# Changing a nanobody against PrgE

The target is the type III secretion system protein PrgE from Vagococcus.

Target sequence: MQYTRPTGVRKSISKEFEVGNHQAMIKKVTRLPGDKKKKKDTFMIHLEGVHGESILSFLTFDTPFTNENLQYLLASIEDNGVAIPDMSFRYNRETYEFLYGKNVFINVAEGKYKGKKQNQVTGFITLKEYQQENF

Starting nanobody, numbered sequentially along the chain: EVQLVESGGGLVQAGGSLRLSCAASGFTFPIIYMDWYRQAPGKQRVVVASIDWDDSTKYSNSVKGRFTISRDNAKNTVYLQMNSLKPEDTAVYYCAAATPAEKGLGLKYYWGQGTQVTVSS

The two are predicted to dock like this:
Amino acid sequence: MQYTRPTGVRKSISKEFEVGNHQAMIKKVTRLPGDKKKKKDTFMIHLEGVHGESILSFLTFDTPFTNENLQYLLASIEDNGVAIPDMSFRYNRETYEFLYGKNVFINVAEGKYKGKKQNQVTGFITLKEYQQENF
Amino acid sequence: EVQLVESGGGLVQAGGSLRLSCAASGFTFPIIYMDWYRQAPGKQRVVVASIDWDDSTKYSNSVKGRFTISRDNAKNTVYLQMNSLKPEDTAVYYCAAATPAEKGLGLKYYWGQGTQVTVSS
């Protein structure tokens, strides 16, 4: 073989989560601070599946849904064998550092727009919910 | 009210350049990424360029090296610089933005009305 230098950038191999219930790990949490006017603080949660899947999920603070979303996230972590510390869970370093590396259960569904390539996390789920067979 | 307003389209000769703008207003959630899509006559709408929250960019193979997406956060505006235009770039160009959904843990998408780009031979 004569050497010819490749001219393109190799396409990374990434795997999407299928629709349904999955085990995942919080690989990284990116802090997206809001502004002092309109935009709310958000954790962008990077999730990795057991077969190398990846997906983003978003925990936005100071909405009518924040507390419920936090409760199920923490319940999912607890159901993966982690005691939940007695601390204030909010947009802070202690919460970010706690979430990093934790195992969770998630539900994934087809997205509202362009769904074929943009499956989305619909919830962090309890072990009991996870065991209710994928839909 | 959330709005995305595209501008900068028009008629241009092959080999020419255009710069599209997309002004974003009314958002109460962080914008996770913004895309430029295009829809040629009789074709499906496809993504051509994307810019993430951290300014990382991605391009379709058909426009890579010719188009550049950029952002001006002070003006809340995203641009598409289109160089070396070809007749096959003729399309309606749409700006799209993705934010966290208010309910749930995923994304909500917003679309502009589109701007026509026509590239003549």

All structures and outcomes here are computed predictions, and none has been confirmed by experiment.

## Trial 1

Does changing the binder's Thr28 to Asp reduce its affinity? No, predicted affinity seems steady, and the starting design stays. This CDR1 residue forms a backbone-to-backbone hydrogen bond with target Lys40 in both versions, which probably explains why the new side chain matters little.

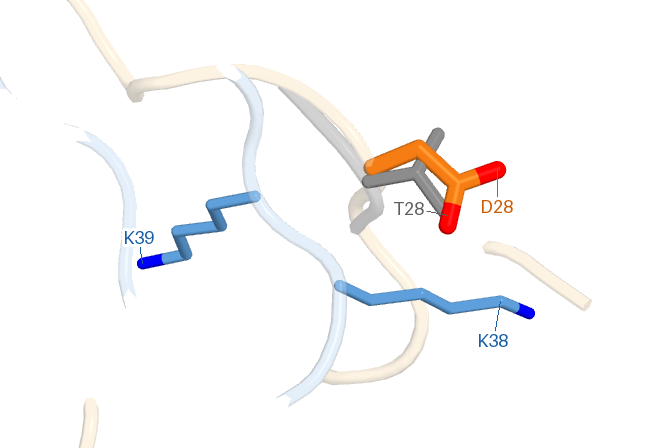
Thr28 to Asp, with the old side chain gray, the new one orange, and target Lys38 and Lys39 blue. Throughout, dashed lines are the polar contacts of just the one model drawn; some don't hold up in repeat predictions, and the text doesn't count them.

## Trial 2

Do Leu105 to Asp and Leu107 to Lys, both in CDR3, make a better binder? No, a far worse one is predicted, with no reliable placement on the target. Leu105 originally rests against target Asn69, Val121, Gly123 and Phe124, and Leu107 against target Phe58. Burying charges on this largely nonpolar surface is probably costly.

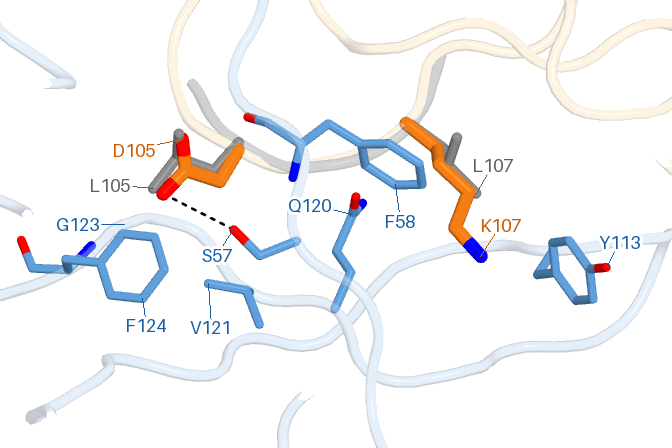
Leu105 to Asp and Leu107 to Lys, near target Phe58, Val121 and Phe124.

## Trial 3

What happens to binding on changing Lys103 to Arg in CDR3? Predicted binding stays put, so the change is not kept. Both long, positive side chains lie against target Phe65. The variant adds a backbone hydrogen bond to target Asn69, without evident benefit.

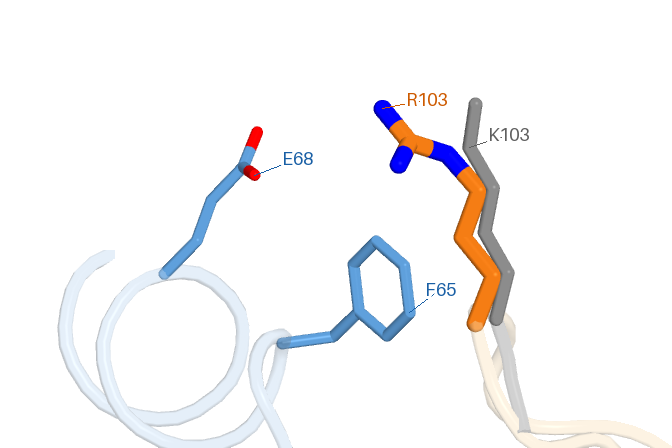
Lys103 to Arg, beside target Phe65 and Glu68.

## Trial 4

Is Phe29 to Leu with Tyr109 to Glu a downgrade from the best design so far? No, it is modelled as a lateral move and is not adopted. In CDR1, Leu29 stays hydrophobic and keeps target Thr60, trading Thr63 for Lys40. In CDR3, position 109 gives up target Tyr113 and Gln118 for hydrogen bonds to the backbone of Lys114 and Gly115. Gains and losses may cancel.

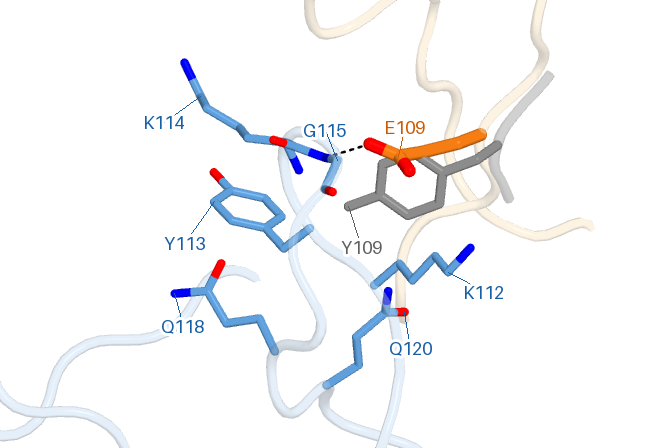
Tyr109 to Glu, near target Tyr113, Lys114, Gly115 and Gln118.

## Trial 5

Do Tyr33 to Phe, Leu105 to His and Gly106 to Asp reduce affinity? Yes, predicted affinity seems to decrease. Without its hydroxyl, CDR1 residue 33 loses a hydrogen bond to target Gln118. The more polar His105 hydrogen-bonds to target Ser57 and Phe58 but loses Asn69 and Val121, while Asp106 settles against target Gln120. Poorer packing at 105 is one plausible cause.

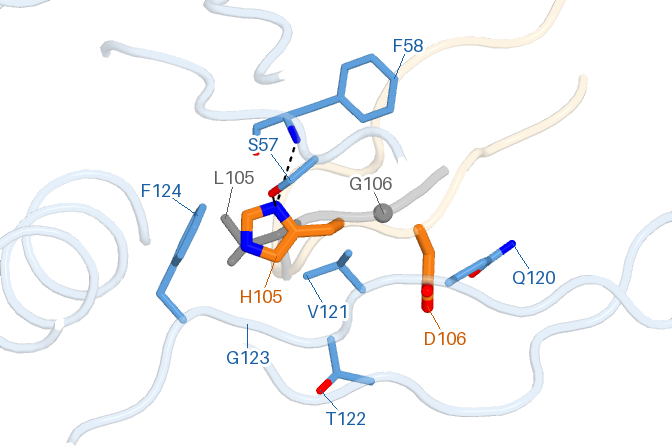
Leu105 to His and Gly106 to Asp, near target Ser57, Phe58 and Gln120.

## Trial 6

Do Phe29 to Asn, Gly104 to Lys and Tyr109 to Arg improve the binder? No, it is predicted to be much worse, and its position becomes uncertain. The changes remove aromatic rings that meet target Thr60, Thr63 and Tyr113. Lysine may also crowd the spot where CDR3's Gly104 grazes target Phe58 and Asn69.

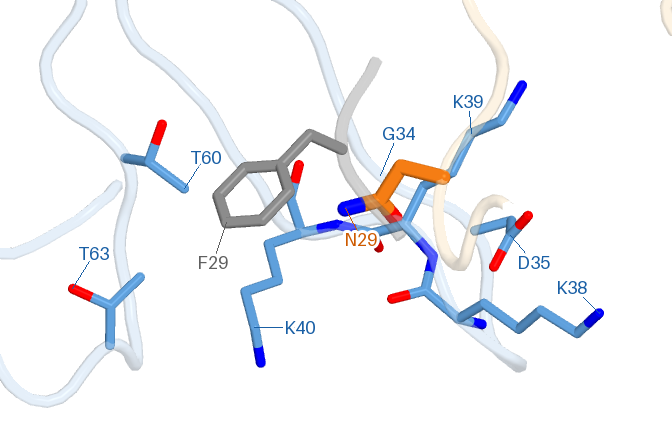
Phe29 to Asn, laid onto the earlier design's pose near target Lys40, Thr60 and Thr63.

## Trial 7

How does binding respond to Phe29 to Lys with Glu102 to Thr? Predicted binding falls sharply, and no convincing complex forms. Lysine puts a charge where a ring covers target Thr60 and Thr63, and the shorter threonine in CDR3 may not reach target Phe65 as Glu102 does. Either could be responsible.

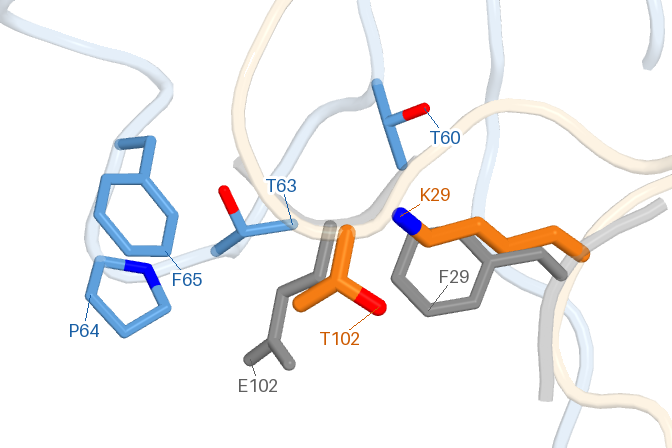
Phe29 to Lys and Glu102 to Thr, near target Thr60, Thr63 and Phe65.

## Trial 8

Should Thr28 to Ile with Thr99 to Ser count as a downgrade? No, it is a predicted upgrade and becomes the best design so far. Ile28 keeps the backbone bond to target Lys40, and CDR3 residue 99 has no lasting target contact in either form. Elsewhere, binder Phe29 gains target Lys40, and framework Asn76 hydrogen-bonds to target Lys39. The benefit may come indirectly, from how the loops sit.

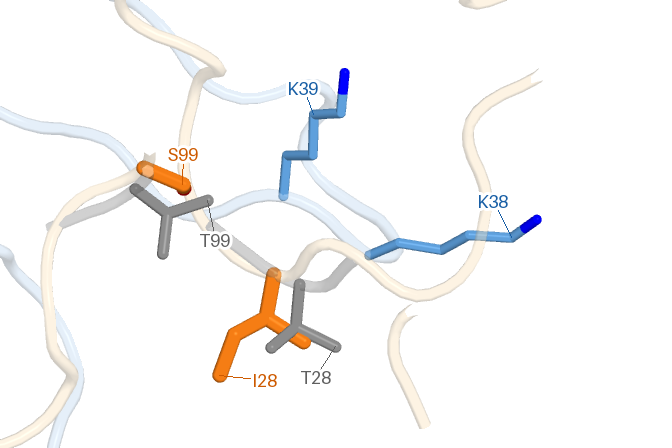
Thr28 to Ile and Thr99 to Ser, with target Lys38 and Lys39.

## Trial 9

Do Phe29 to Tyr and Ile32 to Leu, both in CDR1, lower affinity? Yes, modelled affinity seems to drop. Leu32 keeps target Phe58 and adds the target's Leu32 and Met44, but Tyr29 loses target Lys40 and Thr63, holding only Thr60. Binder Leu105 also slips from target Val121 and Gly123. The added hydroxyl may fit poorly, though it is not tested alone.

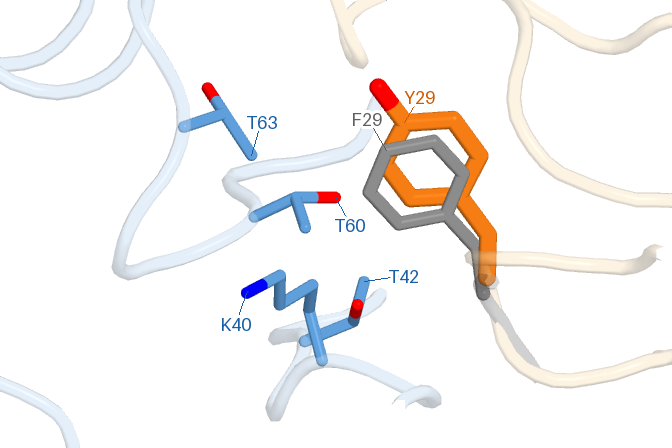
Phe29 to Tyr, near target Lys40, Thr42, Thr60 and Thr63.

## Trial 10

Do Ile28 to Trp and Tyr33 to Val make a better binder? No, the prediction is a worse one. Trp28 retains the backbone bond to target Lys40 and adds contact with Lys38. Tyr33 by now only brushes target Lys116 and Gln118, and Val33 makes no consistent contact. These small differences do not explain the decline.

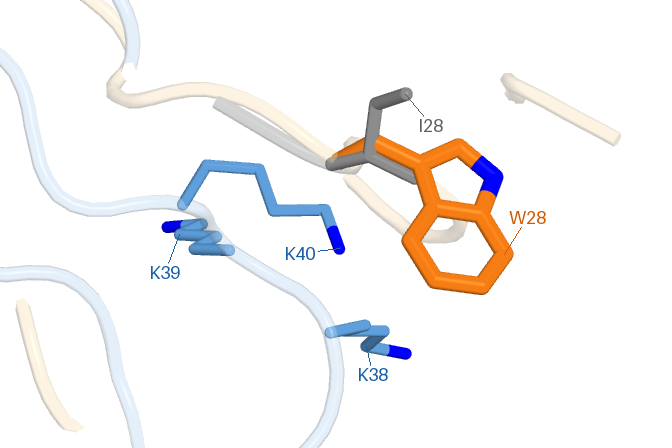
Ile28 to Trp, beside target Lys38, Lys39 and Lys40.

## Trial 11

What happens when Phe29 to Tyr is paired with Glu102 to Arg? Predicted binding decreases. Tyr29 again holds only target Thr60. Glu102 lies against target Thr63 and Phe65, whereas Arg102 scarcely reaches Phe65, and binder Leu107 loses its backbone bond to target Gln120. The repeated loss at 29 casts suspicion on tyrosine, but arginine may contribute.

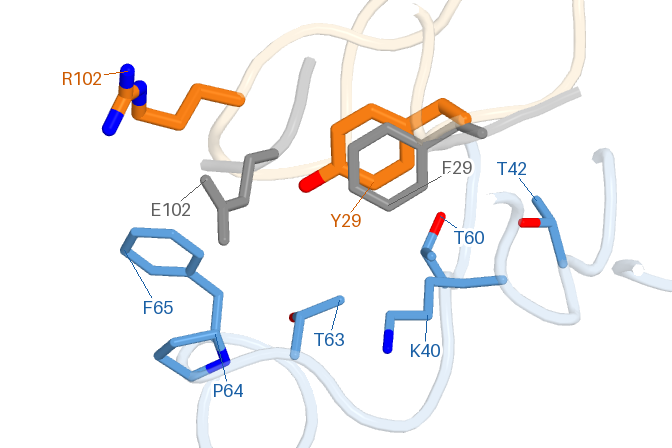
Phe29 to Tyr and Glu102 to Arg, near target Thr60, Thr63 and Phe65.

## Trial 12

Is Phe29 to Arg with Ile32 to Phe a step down? Yes, a large one is predicted, leaving no dependable binding arrangement. Arginine brings charge to the ring's site among target Lys40, Thr60 and Thr63, where the lysine could repel it. Phenylalanine may be too bulky for Ile32's place against target Phe58.

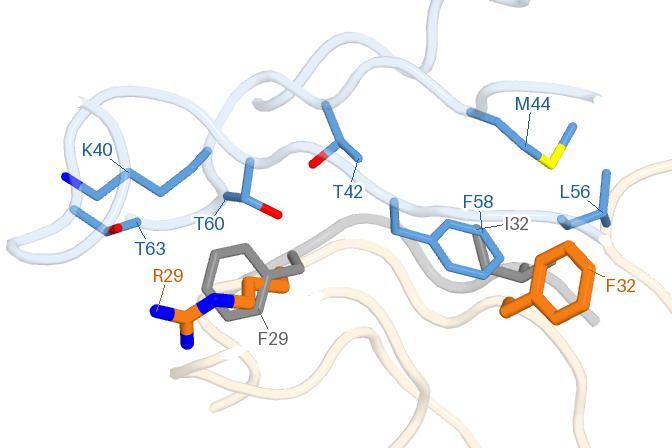
Phe29 to Arg and Ile32 to Phe, near target Lys40, Met44, Phe58 and Thr60.

## Trial 13

Does Ala101 to Asp in CDR3 reduce affinity? No, predicted affinity seems to increase, and the change is carried forward. Alanine only skims target Thr60, while aspartate hydrogen-bonds to target Gln120, whose amide suits a carboxylate. Binder Ile32 also gains target Met44. These gains apparently outweigh the packing that Glu102 loses with target Phe65, and Leu105 with target Val121 and Phe124.

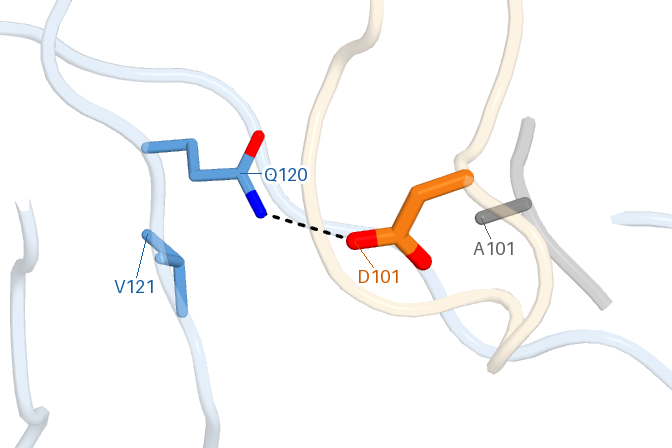
Ala101 to Asp, beside target Gln120 and Val121.

## Trial 14

Do Phe29 to Ser and Pro100 to Gln give a better binder? No, the computed result is far worse, with no trustworthy fit. Serine is probably too small to span target Lys40, Thr60 and Thr63. Replacing proline removes a ring that rests on target Phe58 and may also loosen CDR3.

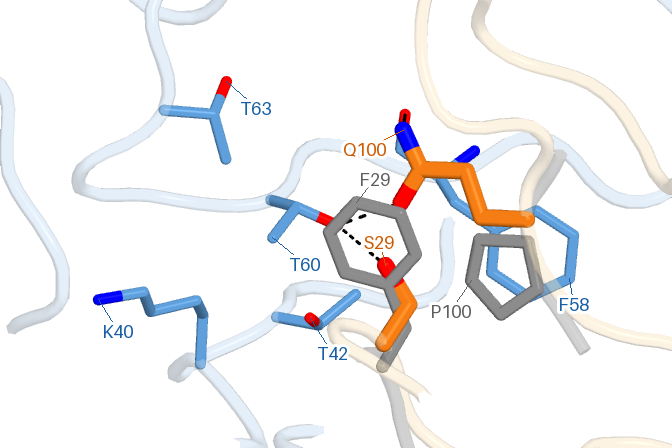
Phe29 to Ser and Pro100 to Gln, near target Lys40, Phe58 and Thr60.

## Trial 15

What do Tyr33 to Lys, Leu105 to Ile and Lys108 to Val do to binding? Predicted binding increases, and all three are kept. Ile105 preserves leucine's backbone bonds to target Ser57 and Phe58 and its packing with Asn69 and Gly123, and adds Val121 and Thr122. Val108 in CDR3 touches target Tyr113, as lysine does. Lys33 replaces a tyrosine that no longer holds the target, but sits near the like charge of target Lys116. Closer packing at 105 may drive the gain, though no change is isolated.

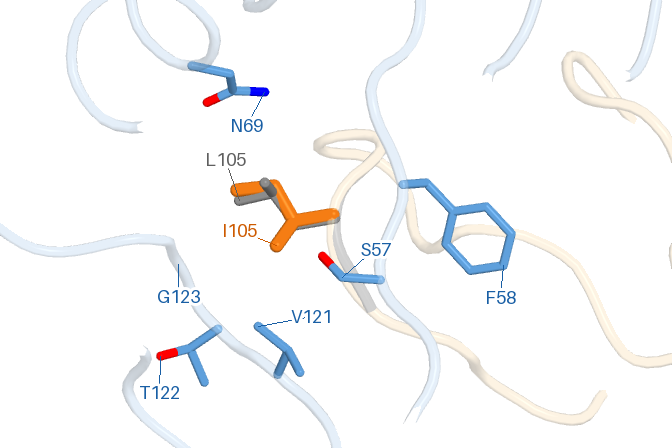
Leu105 to Ile, among target Ser57, Phe58, Asn69, Val121, Thr122 and Gly123.

## What this target wants

The best design overall comes from trial 15 and is predicted to bind far better than the start. It carries Ile28, Lys33, Ser99, Asp101, Ile105 and Val108.

Final sequence: EVQLVESGGGLVQAGGSLRLSCAASGFIFPIIKMDWYRQAPGKQRVVVASIDWDDSTKYSNSVKGRFTISRDNAKNTVYLQMNSLKPEDTAVYYCAAASPDEKGIGLVYYWGQGTQVTVSS

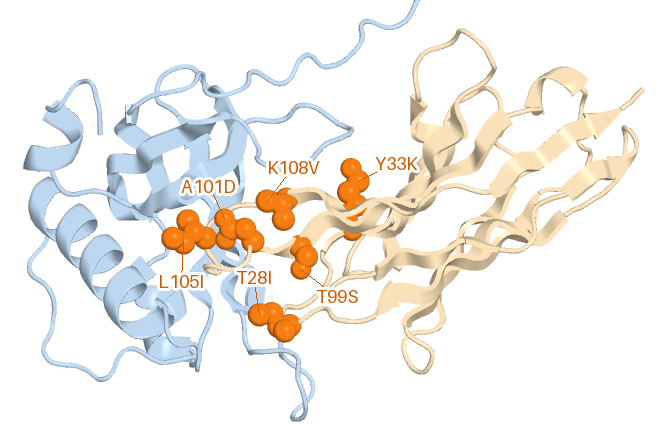
The whole final complex, with the target pale blue, the binder pale orange and side chains that differ from the start as orange spheres.

In CDR3, the predictions favor a branched hydrophobic residue at 105, with its backbone bonded to target Ser57 and Phe58, and an aspartate at 101 reaching target Gln120. The best designs keep binder Ile32, Pro100 and Leu107 around target Phe58, and CDR2's Trp53 against target Met44. At binder position 29 they retain phenylalanine, with leucine tolerated in one pairing, while position 28 holds target Lys40 through its backbone.

The predictions disfavor variants with polar or charged residues at 29, including tyrosine, or at 105 and 107. Variants replacing Ile32, Pro100 or Glu102 also fare poorly. All these warnings come from combined changes, so they are firmest at 29 and 105, where the pattern recurs with different side chains.